Engineer: The target is a type II toxin-antitoxin system RelE/ParE family toxin: MTYNIIFSENAKKQFQKLEQNVQKRIIASLERIRIRPESYISKLVGDPGYKYRVGDYRIILDLDNENLYILVIKIGHRKKIYKR

The starting binder is a nanobody: EVQLVESGGGLVQAGGSLRLFCAASGFTISRYIMAWLRQAPGKRREWVAFITSNGFSDYADSVRDRFTISRDNAKNTVSLQMNSLKPEDTAIYFCAAFGPRKPFAYLGEENAYHWGQGTQVTVSS

A model of the two together, with the target as the first chain:
Amino acid sequence: MTYNIIFSENAKKQFQKLEQNVQKRIIASLERIRIRPESYISKLVGDPGYKYRVGDYRIILDLDNENLYILVIKIGHRKKIYKR
Amino acid sequence: EVQLVESGGGLVQAGGSLRLFCAASGFTISRYIMAWLRQAPGKRREWVAFITSNGFSDYADSVRDRFTISRDNAKNTVSLQMNSLKPEDTAIYFCAAFGPRKPFAYLGEENAYHWGQGTQVTVSS
């Protein structure tokens, strides 16, 4: 089964600020997890949702197994992901 | 046939509260990402909040902590509780239903399956 990727508006803004080479690597990584996201993502501790790491970046996701989509909620550098 | 109908808008003083409702007919909201967007005079339409089919929700920074989106799949409705209203919240509020149309998409205006007609919210000082 293949999942479709949806970026939230906040994630879109965060993604667009990244360097183009980082953007390309994130898209390639997300394309890979569309097939078997469970093999790549980890549940968050104490919160709903999942985390997925692409190099120095951490991606926060929501997963809908019934409707086959992955919602990208947040993208940030691992050292800066606590920014409000 | 297929409709989203917003209600609950009106005039309220700053600091007050309103609850908006969005009722769907002709389709079932259970599988859609449901969202509220708003458009103030002279401005582009902006997203306010969304809620996924499994209940995950998120908000624009300008309304986080003041607004709460919720869905009732049994009644086929979505609501937006708006507290601590400010004059800047004055806008037409639209309900929309989203699902992915392609492998990669944004929660953007061009990707909505259905739109409501909107309900006016006016916050006076």

Where do they meet?

Analyst: Every structure and binding effect here is inferred by computation rather than observed. Numbering runs sequentially along each chain, without an antibody scheme.

The binder's CDR3 pairs backbone to backbone with the target strand carrying Ile5 and Phe7, and its Phe104 reaches target helix residues Ile27, Leu30, Glu31 and Arg34. CDR2 hydrogen-bonds around target Asp62 and Asp64 and covers Leu71 and Ile73. CDR1 meets target Asn67 and Tyr69.

Engineer: With that as the working design, what does Pro100Gln/Ala105Val do?

Analyst: It is predicted to weaken binding. In CDR3, Pro100 rests on target Asn4 and Ile6, while Ala105 pairs with the backbone of target Ile5 and Phe7. The variant has no reliable modelled pose, so disturbed strand pairing is only a possibility.

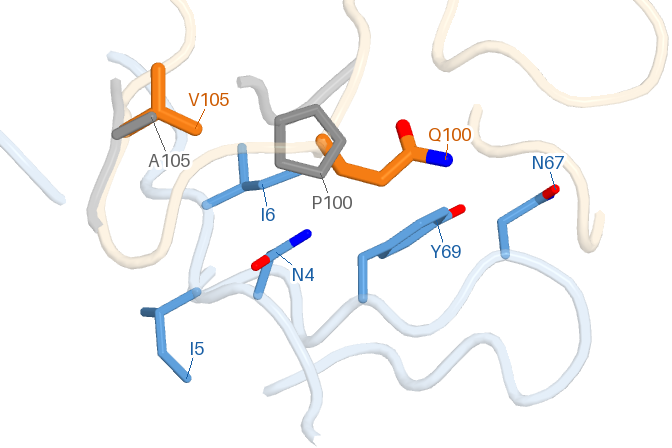
Pro100Gln/Ala105Val near target Asn4, Ile5 and Ile6, with old side chains gray, new ones orange and target residues blue. Throughout, dashed lines are the polar contacts of just the one model drawn; the text goes by what most predictions agree on, which may be fewer bonds.

Engineer: What about Thr52Ser/Leu107Met?

Analyst: Predicted binding is greatly improved, and this becomes the working design. Ser52 keeps the hydrogen bond to target Asp62. Met107 retains leucine's contacts with target Ile6 and Phe7 and also reaches Ser8. Binder Asn54 and Asp58 gain hydrogen bonds to target Asp62 and Asn10, respectively. A smaller serine and a flexible methionine may let the loops settle better, though their contributions are not separated.

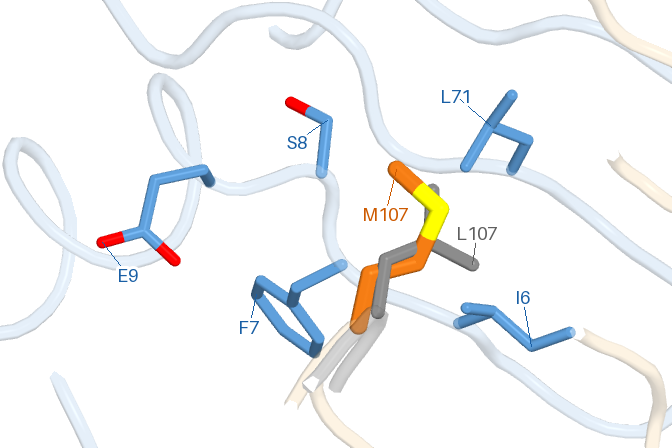
Leu107Met beside target Ile6, Phe7 and Ser8.

Engineer: And Asn54Tyr/Tyr59Asn, in CDR2?

Analyst: This variant is less likely to bind, by the model. Tyr54 still hydrogen-bonds to target Asp62 but lacks asparagine's bond to the target Leu63 backbone, and binder Ser52 loses its bond to Asp62. The ring may crowd this polar cluster. Position 59 only grazes target Asn10 either way.

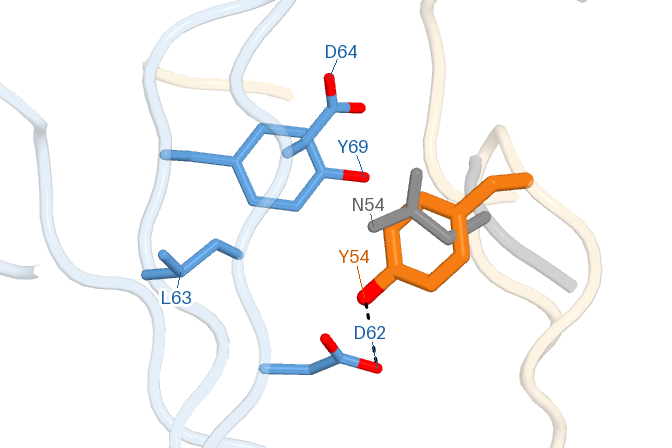
Asn54Tyr beside target Asp62, Leu63 and Asp64.

Engineer: How does Arg31Phe/Phe104His fare?

Analyst: It is predicted to weaken binding sharply. Phe31 engages target Asn67 more closely than arginine does. His104 keeps contact with target Ile5 and hydrogen-bonds to Glu31, but gives up Ile27, Leu30 and Arg34. A polar ring plausibly suits this largely hydrophobic patch poorly, although either edit could contribute.

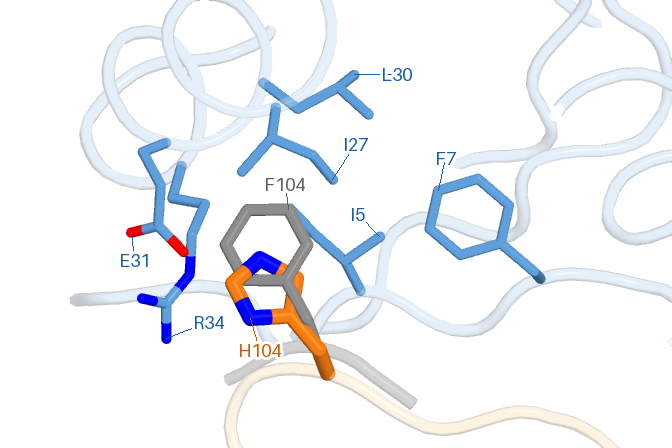
Phe104His among target Ile5, Ile27, Leu30 and Glu31.

Engineer: What happens with Ser30Ile/Ser52Thr?

Analyst: Predicted binding is reduced. Position 30 stays at the fringe of target Asn67. With threonine back at 52, both it and binder Asn54 lose hydrogen bonds to target Asp62. This suggests the extra methyl group fits less well, though Ile30 may share the cost.

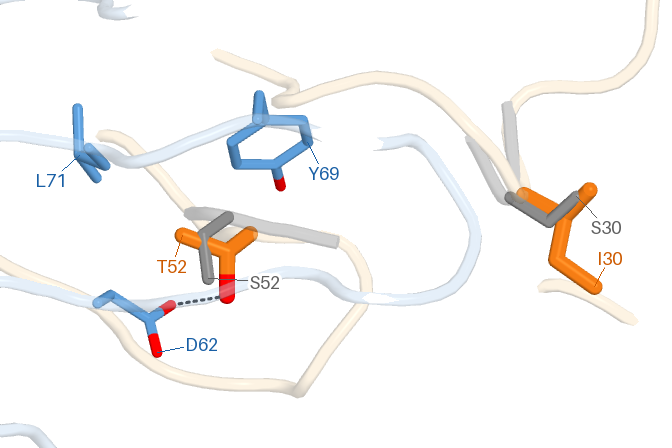
Ser30Ile/Ser52Thr with target Asp62, Tyr69 and Leu71.

Engineer: And Ile33Leu/Tyr106Arg?

Analyst: The pair is predicted to be strongly deleterious. In the working design, CDR1's Ile33 sits against target Ile6, Tyr69 and Leu71, and CDR3's Tyr106 against target Phe7 and Lys12. Arginine would bring positive charge near that lysine, but the model cannot place this variant with confidence, so the cause is uncertain.

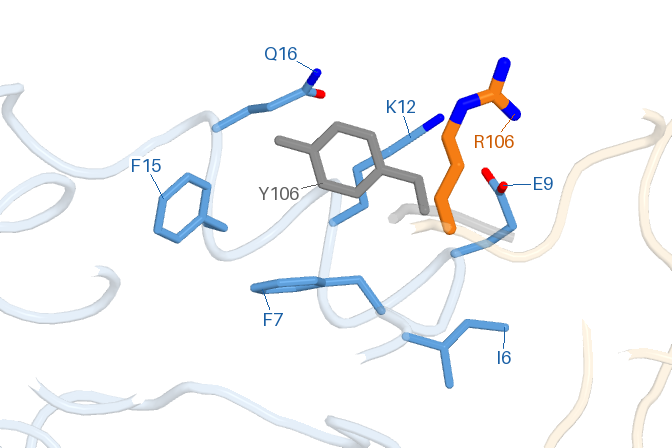
Tyr106Arg near target Phe7 and Lys12.

Engineer: What does Phe104Leu do alone?

Analyst: It is predicted to be roughly neutral, and the working design keeps Phe104. Leucine touches target Phe7 in place of Ile5 and the helix, and binder Pro103 loses contact with target Arg34. The contacts do not explain this tolerance, but hydrophobic character may matter more here than the ring.

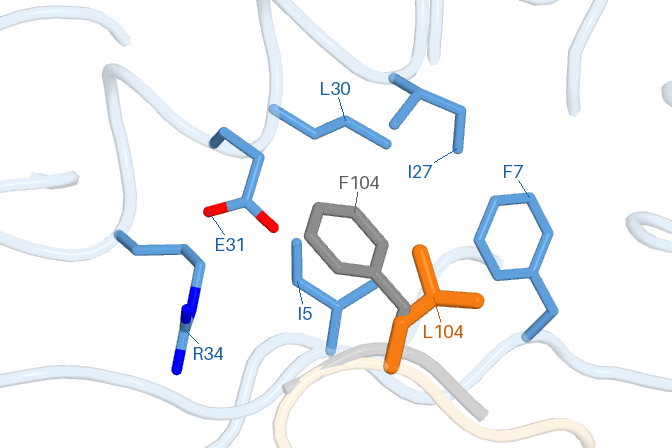
Phe104Leu among target Ile5, Phe7, Ile27 and Leu30.

Engineer: How about Ile33Leu/Ser53Phe?

Analyst: By the model, this variant is far less likely to bind. Ser53 in CDR2 hydrogen-bonds to target Asp64 and Tyr69, whereas phenylalanine merely lies against them. Leu33 also loses contact with target Tyr69. The missing hydroxyl is a plausible cost, but Ile33Leu has now appeared in two large predicted losses and may matter too.

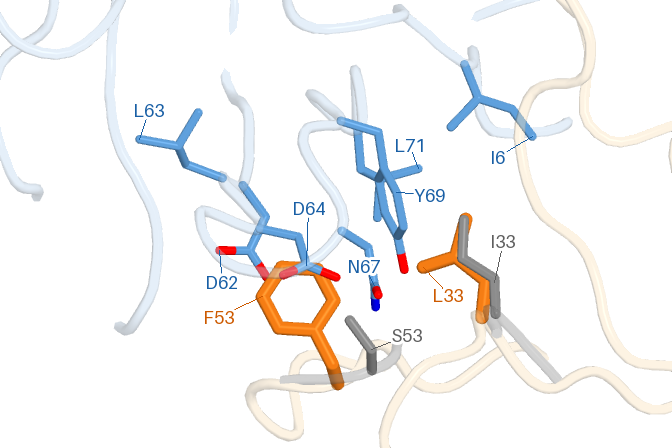
Ile33Leu/Ser53Phe with target Ile6, Asp64, Tyr69 and Leu71.

Engineer: And Phe50Met?

Analyst: Predicted binding is essentially unchanged, so Phe50 stays. This CDR2 ring spans target Ser8, Leu71 and Ile73, while methionine reaches only Leu71. Hydrophobic cover of that leucine may be enough.

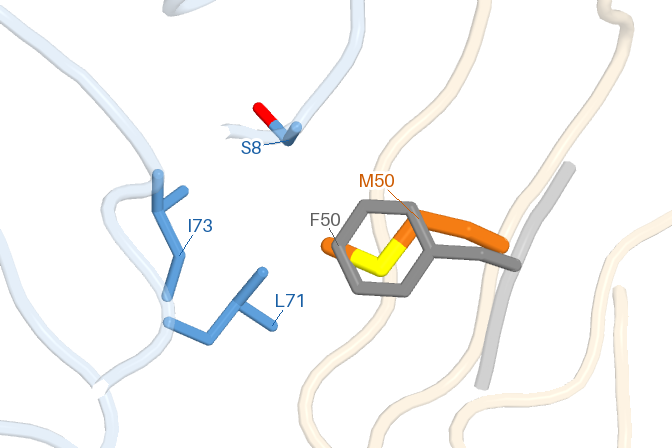
Phe50Met beside target Ser8, Leu71 and Ile73.

Engineer: What about Tyr106Trp?

Analyst: The edit is predicted to be about neutral and is not carried forward. Tryptophan preserves the contacts with target Phe7 and Lys12 and extends to Phe15. There seems to be room for a larger aromatic, with no evident reward.

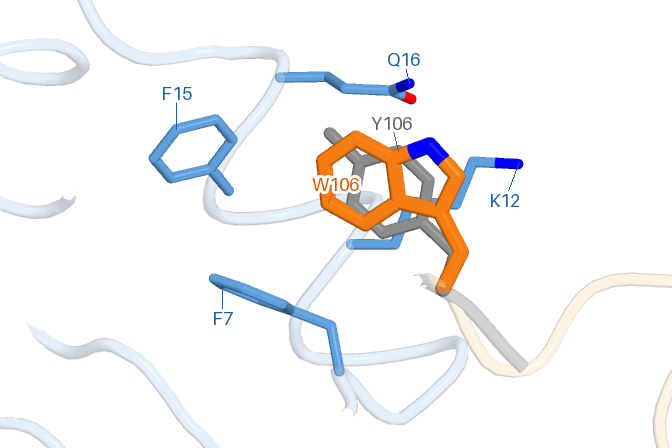
Tyr106Trp beside target Phe7, Lys12 and Phe15.

Engineer: How does Asn54Asp/Tyr106Leu compare?

Analyst: Predicted binding is greatly reduced. No dependable pose emerges, so any reason is tentative. Asn54 hydrogen-bonds to target Asp62 and the Leu63 backbone, and aspartate would replace its donor group with a negative charge beside acidic residues. Leu106 also removes the aromatic ring lying against target Phe7 and Lys12.

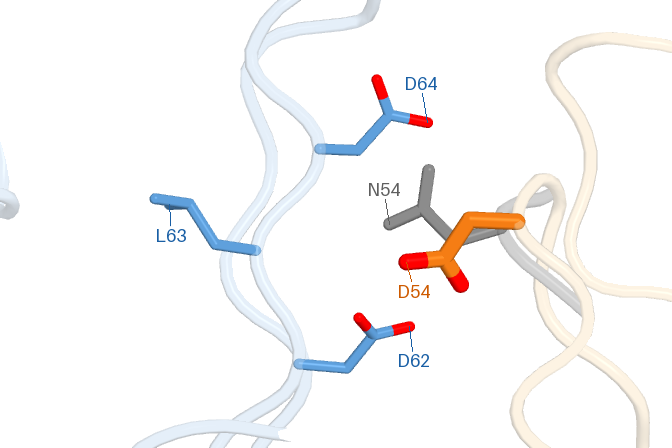
Asn54Asp laid onto the working design's pose, near target Asp62, Leu63 and Asp64.

Engineer: And Arg31Lys/Ser53Ile?

Analyst: Together they are predicted to weaken binding. Position 31 stays positive and only brushes target Asn67. Ile53 touches target Asp64 and Tyr69 without serine's hydrogen bonds, which makes it the likelier cause.

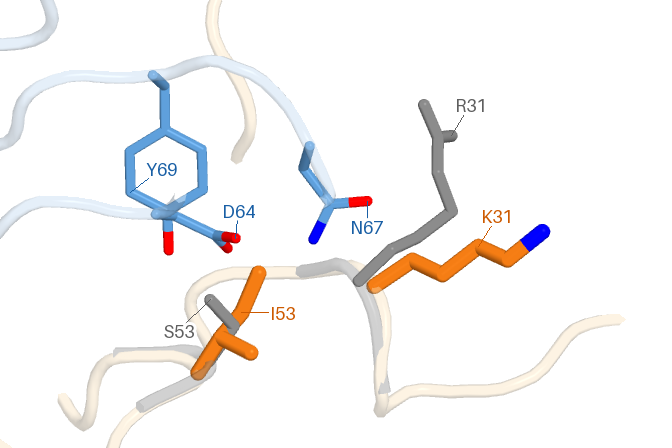
Arg31Lys/Ser53Ile with target Asp64, Asn67 and Tyr69.

Engineer: What does Ser30Gly/Ser53Thr do?

Analyst: It leaves predicted binding about the same, and the working design stands. Gly30, like serine, is marginal to target Asn67. Thr53 preserves the hydrogen bonds to target Asp64 and Tyr69, supporting the idea that a small hydroxyl side chain suits this spot.

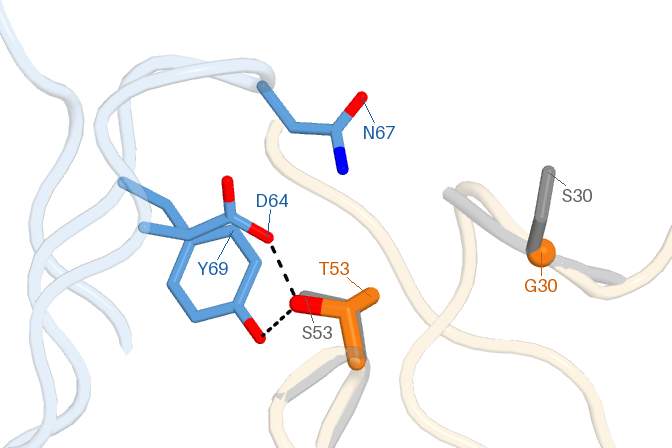
Ser30Gly/Ser53Thr with target Asp64, Asn67 and Tyr69.

Engineer: How about Phe56Lys/Pro100Tyr?

Analyst: The model makes this variant less likely to bind. Lys56 keeps phenylalanine's contacts with target Pro48, Asp62 and Ile73 and adds a salt bridge to Asp47. Tyr100 gains hydrogen bonds to target Asn4 and Asn67, while binder Pro103 loses target Arg34. These mostly added contacts do not explain the result. Losing proline's rigidity might, since both variants replacing Pro100 fare worse.

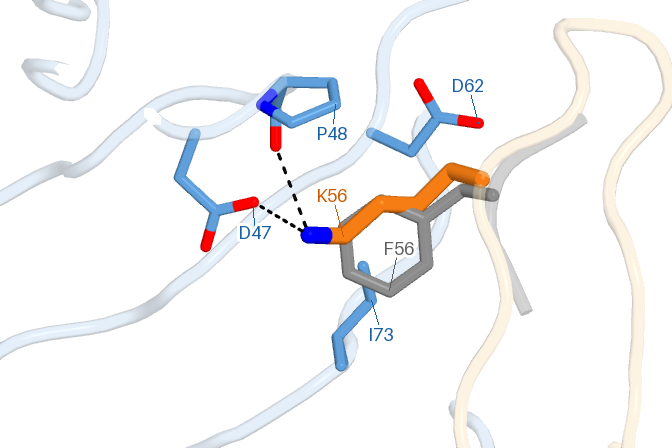
Phe56Lys near target Asp47, Pro48, Asp62 and Ile73.

Engineer: And Ser53Arg alone?

Analyst: It is predicted to be deleterious. Arginine forms salt bridges with target Asp64 and Glu66 but abandons serine's hydrogen bonds and packing with Tyr69. Complementary charge apparently cannot replace the close fit of a short hydroxyl side chain.

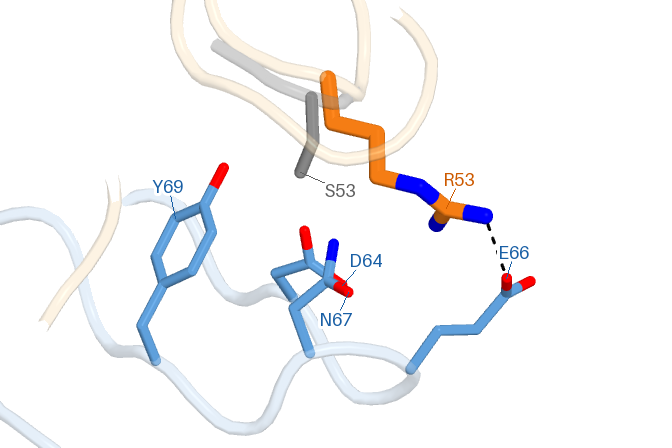
Ser53Arg near target Asp64, Glu66 and Tyr69.

Engineer: What happens with Phe56Val/Gly108Asp?

Analyst: It is predicted to strengthen binding, and both edits join the working design. Val56 stays against target Pro48 and Asp62 but no longer reaches Ile73. In CDR3, Gly108 has no steady contact, whereas aspartate just reaches target Lys12. Charge attraction may help, but that contact is slight and neither edit is isolated.

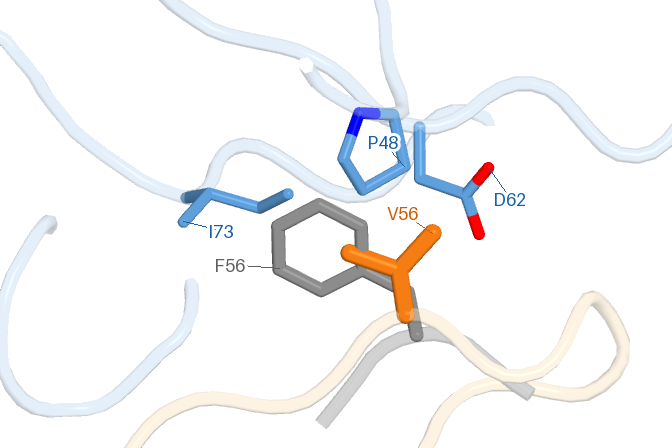
Phe56Val beside target Pro48, Asp62 and Ile73.

Engineer: And Ile33Val/Phe104His?

Analyst: Predicted binding is reduced. The shorter Val33 keeps target Tyr69 and Leu71 but loses Ile6. His104 again trades target Ile27, Leu30 and Arg34 for a hydrogen bond to Glu31. Both edits thin the hydrophobic contact, so either could be responsible.

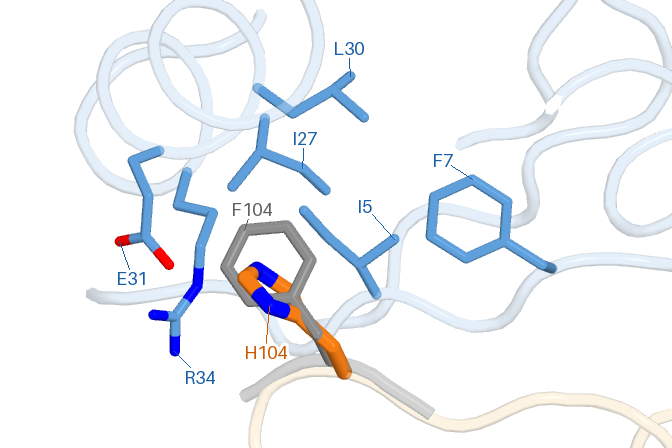
Phe104His among target Ile5, Ile27, Leu30, Glu31 and Arg34.

Engineer: What about Tyr113Arg?

Analyst: This variant is more likely to bind, by the model, and becomes the working design. Neither side chain at this CDR3 position contacts the target steadily. Elsewhere, binder Phe98 gains contact with target Ile6, and the backbone of binder Pro100 hydrogen-bonds to target Asn4. The effect may be indirect, through the loop's shape.

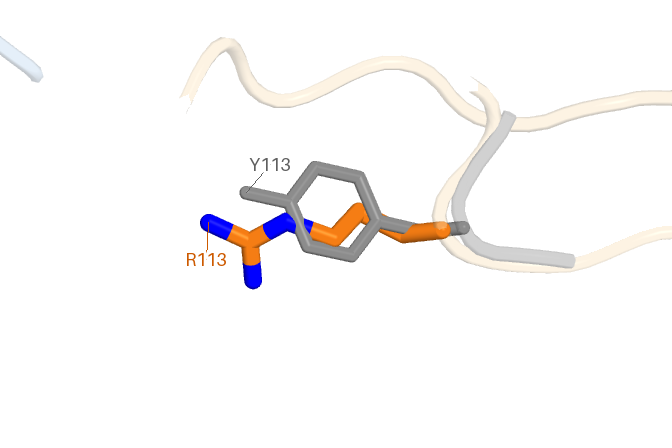
Tyr113Arg, with no target residue close enough to be drawn.

Engineer: Which design is best overall?

Analyst: The one carrying Thr52Ser/Phe56Val/Leu107Met/Gly108Asp/Tyr113Arg. Its predicted binding is greatly improved over the start, and its interface is modelled with confidence.

Its sequence is: EVQLVESGGGLVQAGGSLRLFCAASGFTISRYIMAWLRQAPGKRREWVAFISSNGVSDYADSVRDRFTISRDNAKNTVSLQMNSLKPEDTAIYFCAAFGPRKPFAYMDEENARHWGQGTQVTVSS

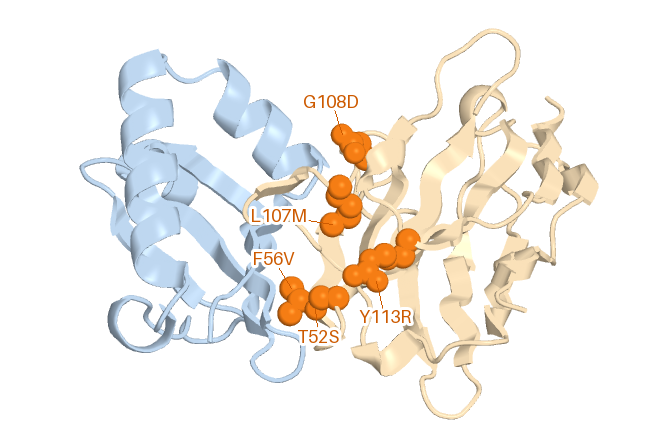
The whole final complex, with the target pale blue, the binder pale orange and side chains that differ from the start as orange spheres.

Engineer: So what does this target want from a binder?

Analyst: The predictions favor a CDR3 whose backbone at 103, 105 and 107 pairs with the target strand at Ile5 and Phe7. Around that pairing, they favor hydrophobic phenylalanine or leucine at binder position 104 and aromatic tyrosine or tryptophan at 106. Paired edits also point to keeping binder Ile33, Pro100, Ala105 and Met107.

Facing target Asp62, Asp64 and Tyr69, they favor small, neutral hydrogen-bonding side chains in CDR2: serine at 52, serine or threonine at 53, and asparagine at 54. Phenylalanine or methionine at 50 covers target Leu71. Toward the margins, binder Val56 and Asp108 are favored as a pair, and Arg113 without direct contact.

They argue against arginine at 53 and, less directly, against hydrophobic replacements there, bulk or negative charge at 54, histidine at 104 and non-aromatic residues at 106. Extra contacts, even salt bridges, do not by themselves improve predicted binding.